# Designing an antibody Fv against a Microbacteriaceae DUF86 domain-containing protein

Target sequence: MTHEFDRTDALLADIRDLVRHANLITARGREVFFDRADRTQQLAAKAIVIDLQAAVERLPEGYRDRHPEVAWAELQAMRNYLANDYANTDYQIVWNTLVTDFPRLLVQLGIA

Starting Fv, numbered sequentially along each chain: VH: DVQLQESGPSLVKPSQTLSLTCSVTGDTSTVYSWSWIRKFPGNRLEYMGFVYFSGSTYYNPSLKSRISITRDTSKNQYYLDLNSVTTEDTATYYCANSFYDYWGQGTLVTVSA VL: DIVLTQSPATLSVTPGNSVSLSCRASQSVAEFLHWYQQKSHESPRLLIKYASILESGIPSRFSGSGSGTDFTLSINSVETEDFGMYFCQQSLSRPYTFGGGTKLEIK

Computed backbone of the complex, before any changes:
């Protein structure tokens, strides 16, 4: 009980902070994100998605069962895609994850 | 632009499997999941499920194990199989992209003896 | 499942007048509420996403408001092309669900 609360709260704070950084990226706008001459935002966004899934995987086993509304399998699939298909990443998919899926996740977890 | 077109039979007998294909043309580089939605007589819409770009699926629990959604990435097609149909499955079936800004024209499927 | 209740079921309006359509959720969907139009023999068309964001190409006479459980689609100065069905849809919790629809018809 106490152990689960301590670890869960820390992981949720990490997730919230990762999404906050994703919001900084999307706030700079689509033009900056899709600039072919400067891939900095795309690489940062990719790292954020991977780190967010790593934090999610560390959540206690029962925690994910209590949140069936969250698309856990799709989040895992996104991370696997980004980690394994290095040269062929479609960054429109990454952009949509940041803009749509991350805000939804924060609401679903009660940490918006 | 993305264009979606449903195809398959317009009449299916009870207890058979309803099989539909969604064919996608145009610029699909930005779409990462494909959904099936149906509209019953009386204008009720039901979200049936989707297939994610990874092959991962989500199915509405109301359809239980009767539904299967698959994708052939080489053909830009995705498929709906609905097993053991009854007259209650009579509906117009739509495919749509993950943002629901592109919908197929819909195909009416009647389940009748 | 999150139930979306649309009211009224039918709304009769003279072109040029303004109308509001209601969608109420059985539990909070935050801003994850979208509005679609479906005319006879056509596919649904996305009008408003995330409660209040107008989809590209949709006339500015359409607007959306609300958050949580109570949402409104407003059409200022209804035009003859606006008649048809309107559906709300939530995307917060799976399975995603649609409202029962409001039919907008000529008075």
């Amino acid at each position: 009980m106490t152990h689960e609360f301590d670890r869960t709260d820390a992981l949720l704070a990490d997730i919230r902070d990762l999404v906050r950084h994703a919001n900084l990226i999307t706030a700079r706008g689509r033009e900056v994100f899709f600039d072919r001459a400067d891939r900095t935002q795309q690489l940062a966004a990719k790292a954020i998605v991977i780190d967010l899934q790593a934090a999610v995987e560390r959540l206690p086993e029962g925690y994910r069962d209590r949140h069936p509304e969250v698309a856990w399998a799709e989040l895992q699939a996104m991370r696997n895609y980004l980690a394994n298909d290095y040269a062929n990443t479609d960054y429109q998919i990454v952009w949509n994850t940041l803009v749509t899926d991350f805000p939804r996740l924060l609401v679903q977890l009660g940490i918006a | 632009d993305v264009q979606l077109q449903e195809s398959g039979p317009s009449l299916v007998k009870p207890s058979q499997t309803l099989s539909l294909t969604c064919s996608v043309t145009g610029d699909t580089s930005t779409v990462y999941s494909w959904s099936w939605i149906r509209k019953f007589p009386g204008n009720r819409l039901e979200y049936m499920g989707f297939v994610y770009f990874s092959g991962s699926t989500y199915y509405n629990p109301s359809l239980k194990s009767r539904i299967s959604i698959t994708r052939d990435t080489s053909k830009n097609q995705y498929y709906l199989d609905l097993n053991s149909v009854t007259t209650e499955d009579t509906a117009t079936y739509y495919c749509a992209n993950s943002f629901y800004d592109y919908w197929g024209q819909g195909t009416l499927v009647t389940v009748s003896a | 499942d999150i139930v979306l209740t649309q009211s009224p079921a039918t709304l009769s309006v003279t072109p040029g007048n303004s109308v509001s359509l209601s969608c109420r959720a059985s539990q909070s969907v935050a801003e994850f509420l979208h509005w679609y139009q479906q005319k006879s023999h056509e596919s649904p068309r996305l009008l408003i996403k995330y409660a209040s964001i107008l989809e590209s190409g949709i006339p500015s006479r359409f607007s959306g408001s609300g958050s949580g459980t109570d949402f409104t689609l407003s059409i200022n100065s209804v035009e003859t092309e606006d008649f048809g069905m309107y559906f709300c849809q939530q995307s917060l919790s799976r399975p995603y669900t649609f409202g029962g629809g409001t039919k907008l018809e000529i008075k």

All structures and binding changes here are computed predictions, not measurements.

## Round 1: light Ala30 to Lys, Ser91 to Phe and Leu92 to Met

The variant is predicted to bind far worse and has no reliable pose. In the baseline, Ala30 and Leu92 rest against target Val107, and the Ser91 backbone hydrogen-bonds to target Arg104. Larger side chains may crowd this patch. The starting design remains the baseline.

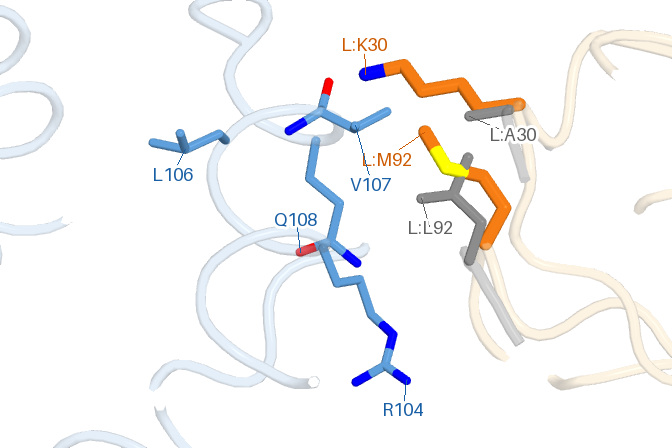
Light Leu92 to Met and Ala30 to Lys, overlaid on the baseline pose near target Val107 and Gln108, with old side chains gray, new ones orange and target residues blue. Each close-up shows one of several predicted models, with close polar atoms joined by dashes; the text counts only contacts that most of the models share.

## Round 2: heavy Phe53 to Ser; light Leu92 to Arg and Tyr96 to Trp

The modelled interaction gets much weaker, and the placement becomes uncertain. Serine gives up the ring that covers target Met78 and Tyr81, while arginine brings charge to the nonpolar contact with target Val107. Tyr96 only grazes target Arg104 in the baseline.

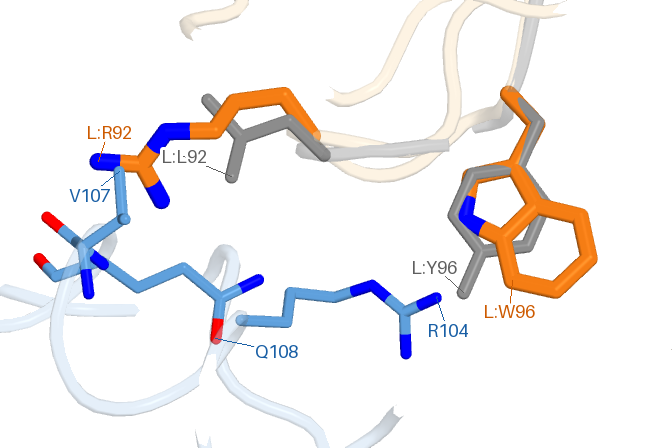
Light Leu92 to Arg and Tyr96 to Trp, overlaid on the baseline pose near target Arg104, Val107 and Gln108.

## Round 3: heavy Thr30 to Leu and Tyr58 to His; light Phe32 to Asp

This set comes out far behind in the prediction, without a dependable pose. Light Phe32 lies against target Pro103, Arg104 and Val107, a surface that aspartate probably cannot cover. Thr30 touches target Gln92 and may contribute too; Tyr58 has no lasting contact.

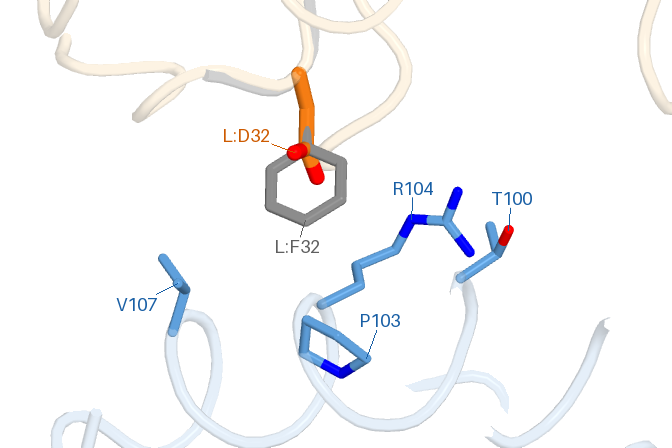
Light Phe32 to Asp, overlaid on the baseline pose near target Pro103, Arg104 and Val107.

## Round 4: heavy Ser56 to Thr; light Ser91 to Thr and Ser93 to Asn

The predicted effect is positive, and all three replacements enter the baseline. Thr56, a methyl group larger than serine, now packs against target Glu74. Asn93 reaches further than serine, meeting target Glu69 and hydrogen-bonding to target Gln108. Thr91 keeps the backbone bond to target Arg104, and heavy Phe53 picks up target Ile93. The credit cannot be divided among the three.

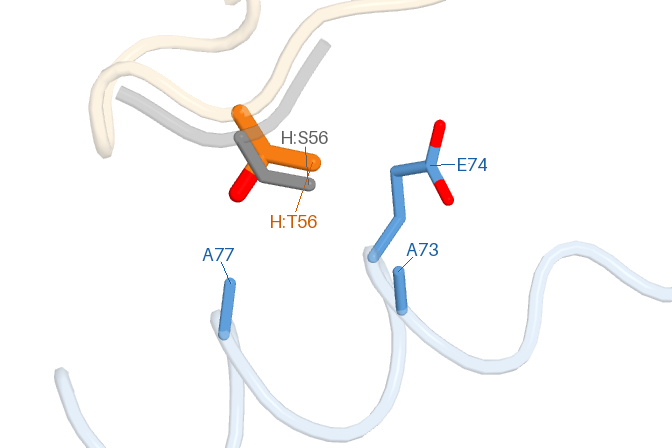
Heavy Ser56 to Thr beside target Ala73, Glu74 and Ala77.

## Round 5: heavy Ser29 to Lys and Tyr32 to Leu; light Phe32 to Val

The design is predicted to bind much worse. Heavy Leu32 retains target Ile93 but loses the tyrosine's contact with Asn96 and hydrogen bond to Asp101. Light Val32 trades target Pro103 for Val107, and Lys29 stays peripheral. The new contacts of heavy Thr56 and light Asn93 vanish, and gains at light Tyr50 and Thr91 apparently do not compensate.

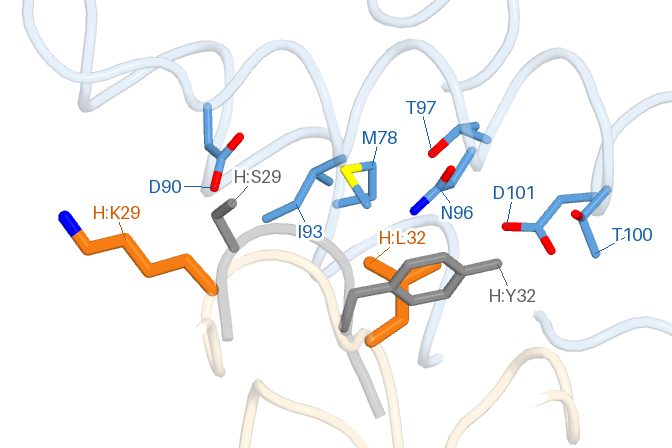
Heavy Tyr32 to Leu and Ser29 to Lys near target Asp90, Ile93, Asn96 and Asp101.

## Round 6: heavy Phe99 to Arg; light Asn93 to Thr and Arg94 to Lys

The prediction puts this variant far behind and cannot place it with confidence. In the baseline, Arg94 lies on target Ala71 and forms a salt bridge with Glu74. Lysine keeps the charge but lacks arginine's flat, branched tip. The Asn93 bond to target Gln108 and the Phe99 contact with target Asn96 are also at stake.

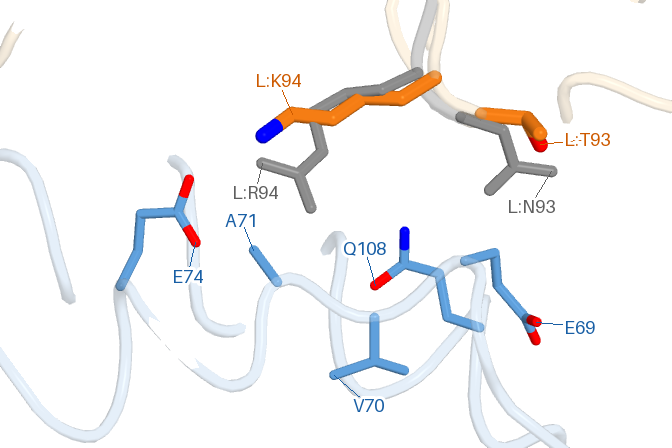
Light Arg94 to Lys and Asn93 to Thr, overlaid on the baseline pose near target Glu69, Ala71, Glu74 and Gln108.

## Round 7: heavy Trp34 to Leu and Phe99 to Asp

The modelled interaction gets stronger, and both replacements are carried into the baseline. Their own contacts do not explain it: position 34 has no steady contact either way, and Asp99 gives up target Asn96 and only brushes Thr100. Heavy Tyr32, however, gains a hydrogen bond to target Thr97 and packs against Asp101. Smaller neighbours may let it settle more closely.

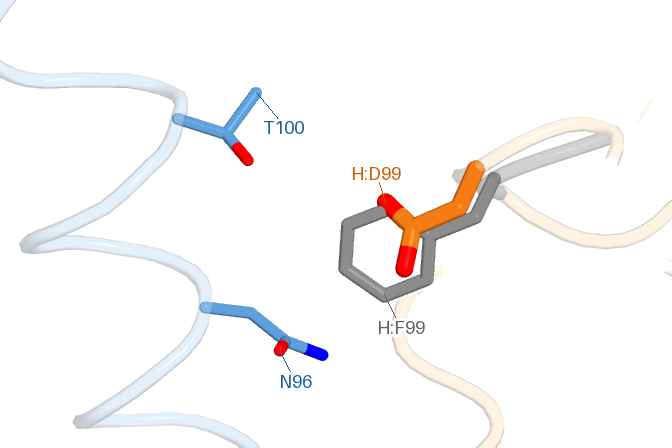
Heavy Phe99 to Asp beside target Asn96 and Thr100.

## Round 8: heavy Tyr52 to Phe and Thr56 to Ile; light Phe32 to Met

Predicted binding is about unchanged, so the baseline stays. Phe52 keeps target Glu74 but loses Ala77, while Ile56 packs against target Ala73 and Glu74. Light Met32 preserves the contacts with target Pro103 and Arg104, suggesting that a long, flexible nonpolar side chain can stand in for the ring.

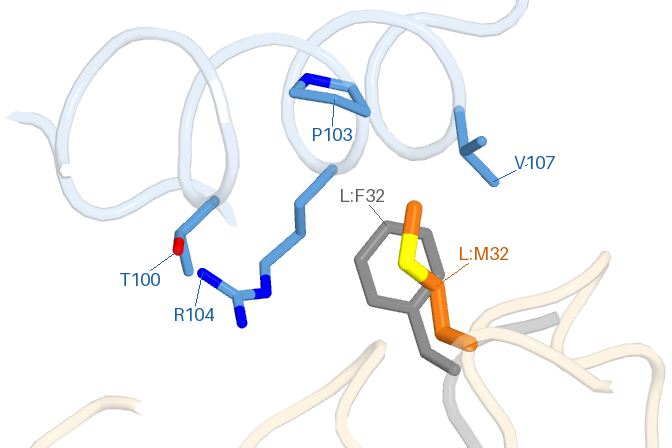
Light Phe32 to Met beside target Pro103, Arg104 and Val107.

## Round 9: heavy Tyr52 to Met and Phe53 to Glu; light Leu92 to Ala

The predicted effect is strongly negative, with no trustworthy pose. Both heavy-chain rings go, and glutamate puts charge where Phe53 meets the largely nonpolar target Met78, Tyr81 and Ile93. Alanine also offers target Val107 less surface than leucine.

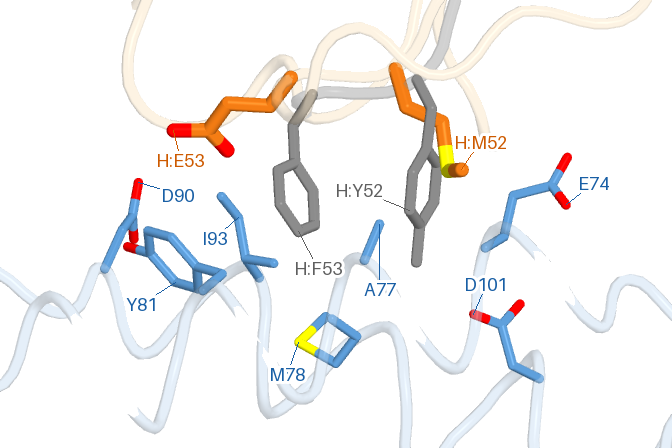
Heavy Tyr52 to Met and Phe53 to Glu, overlaid on the baseline pose near target Glu74, Met78, Tyr81 and Ile93.

## Round 10: heavy Thr30 to Val and Phe53 to Leu; light Leu92 to Tyr

This combination is predicted to bind far worse, and its pose is unresolved. Leu53 is nonpolar but may lack the breadth to span target Met78, Tyr81 and Ile93. Tyr92 could instead be too bulky beside target Val107, and Val30 removes a hydroxyl near target Gln92.

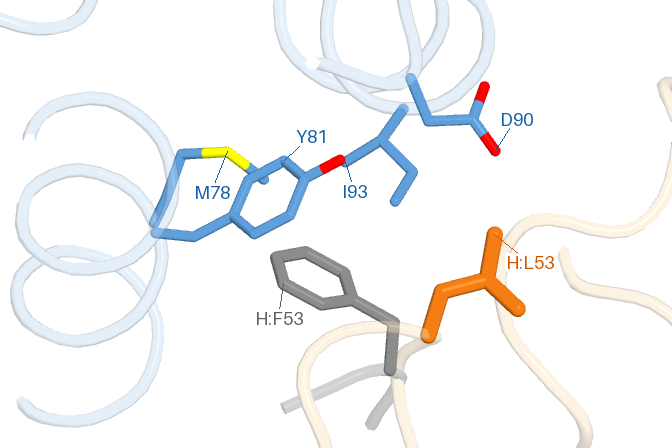
Heavy Phe53 to Leu beside target Met78, Tyr81 and Ile93.

## Round 11: heavy Val31 to Ile and Asp99 to Asn; light Ile53 to Thr

The variant comes out level in the prediction and is not kept. Heavy 31 and light 53 make no steady target contact before or after. Asn99 skims target Thr100 as aspartate does, so the negative charge seems dispensable.

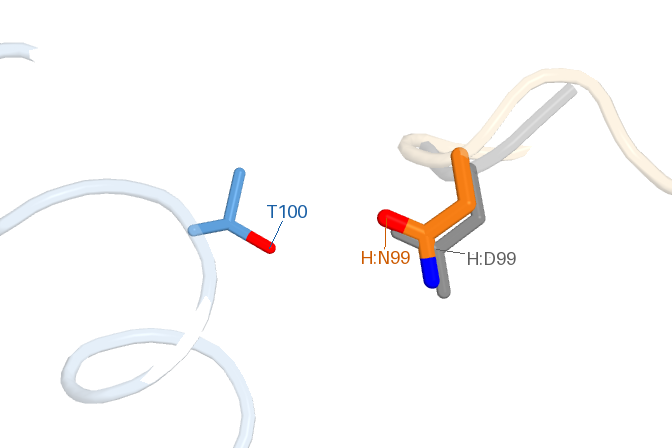
Heavy Asp99 to Asn beside target Thr100.

## Round 12: heavy Phe53 to Ile; light Phe32 to Glu and Thr91 to Glu

The modelled interaction weakens sharply, leaving no reliable placement. The glutamates could in principle pair with target Arg104, but they risk burying charge and sacrifice the ring against target Pro103. Ile53 also removes the ring from target Met78 and Tyr81.

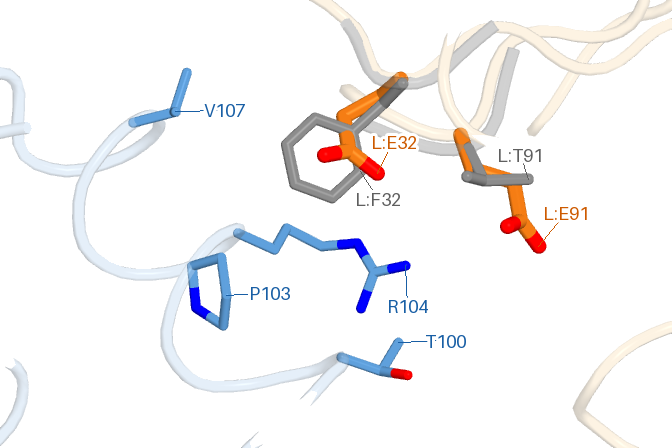
Light Phe32 to Glu and Thr91 to Glu, overlaid on the baseline pose near target Pro103 and Arg104.

## Round 13: heavy Tyr52 to His; light Phe32 to Tyr and Asn93 to Ser

These replacements come out behind in the prediction. Light Tyr32 gains a hydrogen bond to the backbone of target Arg104 but leaves Pro103. His52 loses target Ala77, and Ser93 loses the bond to target Gln108. The losses seem to outweigh the new bond.

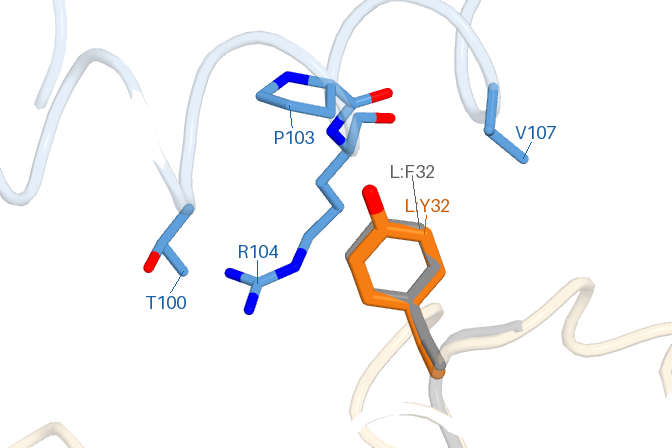
Light Phe32 to Tyr beside target Pro103 and Arg104.

## Round 14: heavy Thr30 to Ser and Tyr32 to His; light Thr91 to Ser

The predicted effect is roughly neutral, and the baseline stands. Ser91 keeps the backbone bond to target Arg104, while Ser30 lets go of target Gln92. His32 packs against target Gln92 and Ile93 without tyrosine's hydrogen bonds to Thr97 and Asp101. The contacts do not explain why this costs so little, though keeping a ring may help.

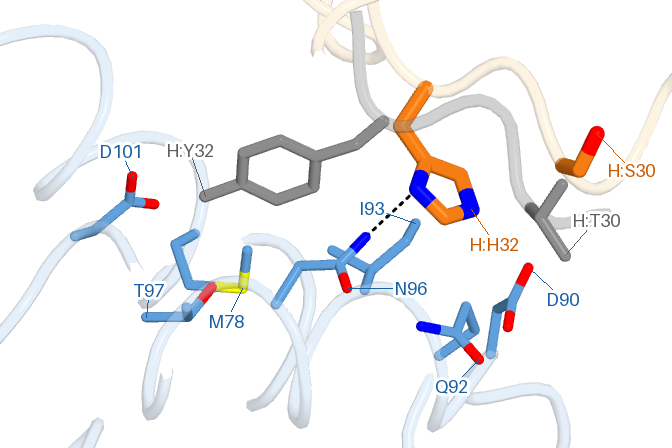
Heavy Tyr32 to His and Thr30 to Ser near target Gln92, Ile93, Thr97 and Asp101.

## Round 15: heavy Phe50 to Ser, Tyr52 to Phe and Phe53 to Tyr

The modelled interaction holds about steady, and nothing is carried forward. Tyr53 covers target Met78, Tyr81 and Ile93 as phenylalanine does, and Phe52 stays on target Glu74. Phe50 has only a marginal contact to lose. Heavy Tyr32 drops its bond to target Thr97 with little apparent cost.

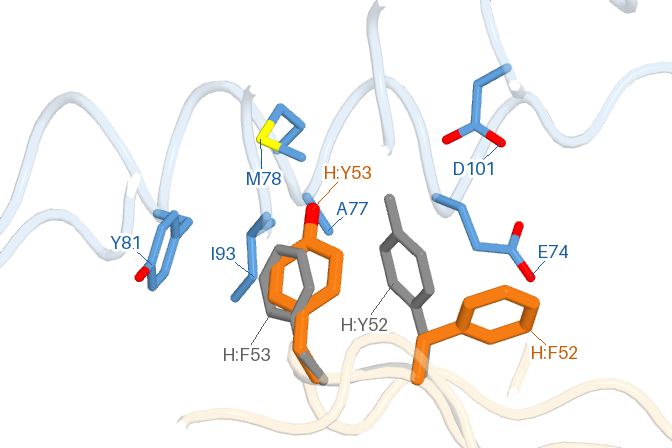
Heavy Phe53 to Tyr and Tyr52 to Phe near target Glu74, Met78, Tyr81 and Ile93.

## Round 16: heavy Tyr32 to Asp and Tyr52 to Arg; light Phe32 to Ala

The variant is predicted to bind much worse and finds no convincing pose. Three interface rings disappear together. Asp32 may be repelled by target Asp101, and light Ala32 is probably too short for target Pro103. Any attraction between Arg52 and target Glu74 appears insufficient.

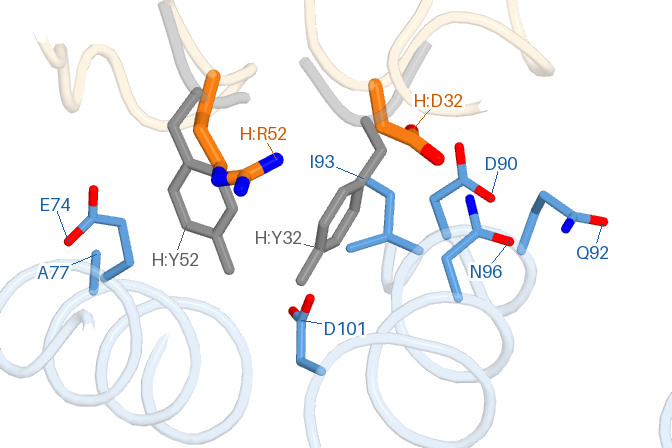
Heavy Tyr52 to Arg and Tyr32 to Asp, overlaid on the baseline pose near target Glu74, Ile93 and Asp101.

## Round 17: heavy Phe53 to Tyr; light Phe32 to Leu

The predicted effect is negative. Tyr53 keeps its packing and hydrogen-bonds to target Glu74, as heavy Ser54 and Thr56 now do. However, light Leu32 loses target Pro103, light Arg94 loses its salt bridge, and light Asn93 its bond to target Gln108. Since Tyr53 is tolerated in round 15, Leu32 is the likelier cause, though this is unproven.

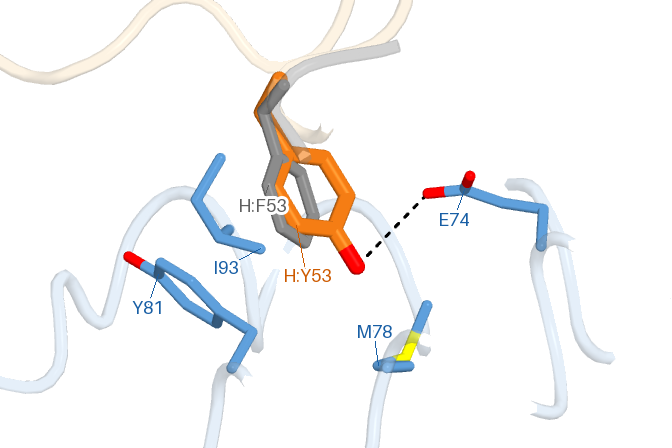
Heavy Phe53 to Tyr beside target Glu74, Met78, Tyr81 and Ile93.

## Final design

The best design is the round 7 baseline, predicted to bind far better than the start and with a confidently modelled interface. It carries heavy Trp34 to Leu, Ser56 to Thr and Phe99 to Asp, with light Ser91 to Thr and Ser93 to Asn.

Final sequence: VH: DVQLQESGPSLVKPSQTLSLTCSVTGDTSTVYSLSWIRKFPGNRLEYMGFVYFSGTTYYNPSLKSRISITRDTSKNQYYLDLNSVTTEDTATYYCANSDYDYWGQGTLVTVSA VL: DIVLTQSPATLSVTPGNSVSLSCRASQSVAEFLHWYQQKSHESPRLLIKYASILESGIPSRFSGSGSGTDFTLSINSVETEDFGMYFCQQTLNRPYTFGGGTKLEIK

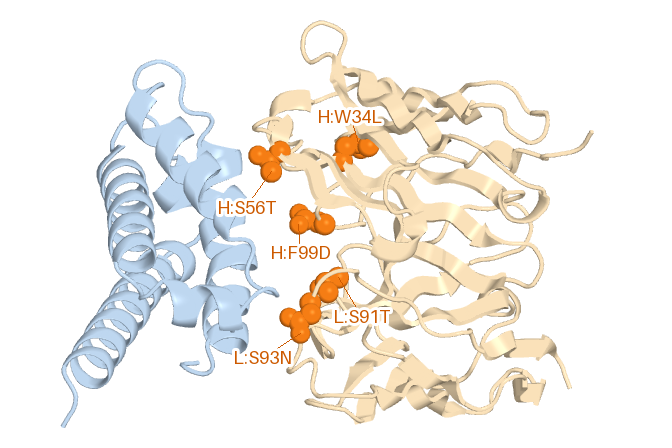
The final complex, with the target pale blue, the binder pale orange and side chains that differ from the start as orange spheres.

## What the target wants from a binder

The predictions favor rings at three heavy-chain positions: Phe or Tyr at 53 over target Met78, Tyr81 and Ile93; Tyr or Phe at 52 against target Glu74; and Tyr, or possibly His, at 32 beside target Ile93. Heavy 99 does well with a small polar residue.

On the light chain, they favor Phe or Met at 32, covering both target Pro103 and Arg104, and Ser or Thr at 91. The best design also keeps Leu92 on target Val107, Asn93 bonded to target Gln108 and Arg94 paired with target Glu74.

The predictions argue against placing charged or much smaller side chains at the ring positions, and against trading established packing for extra hydrogen bonds. Because every round combines replacements, these preferences for single positions remain inferences.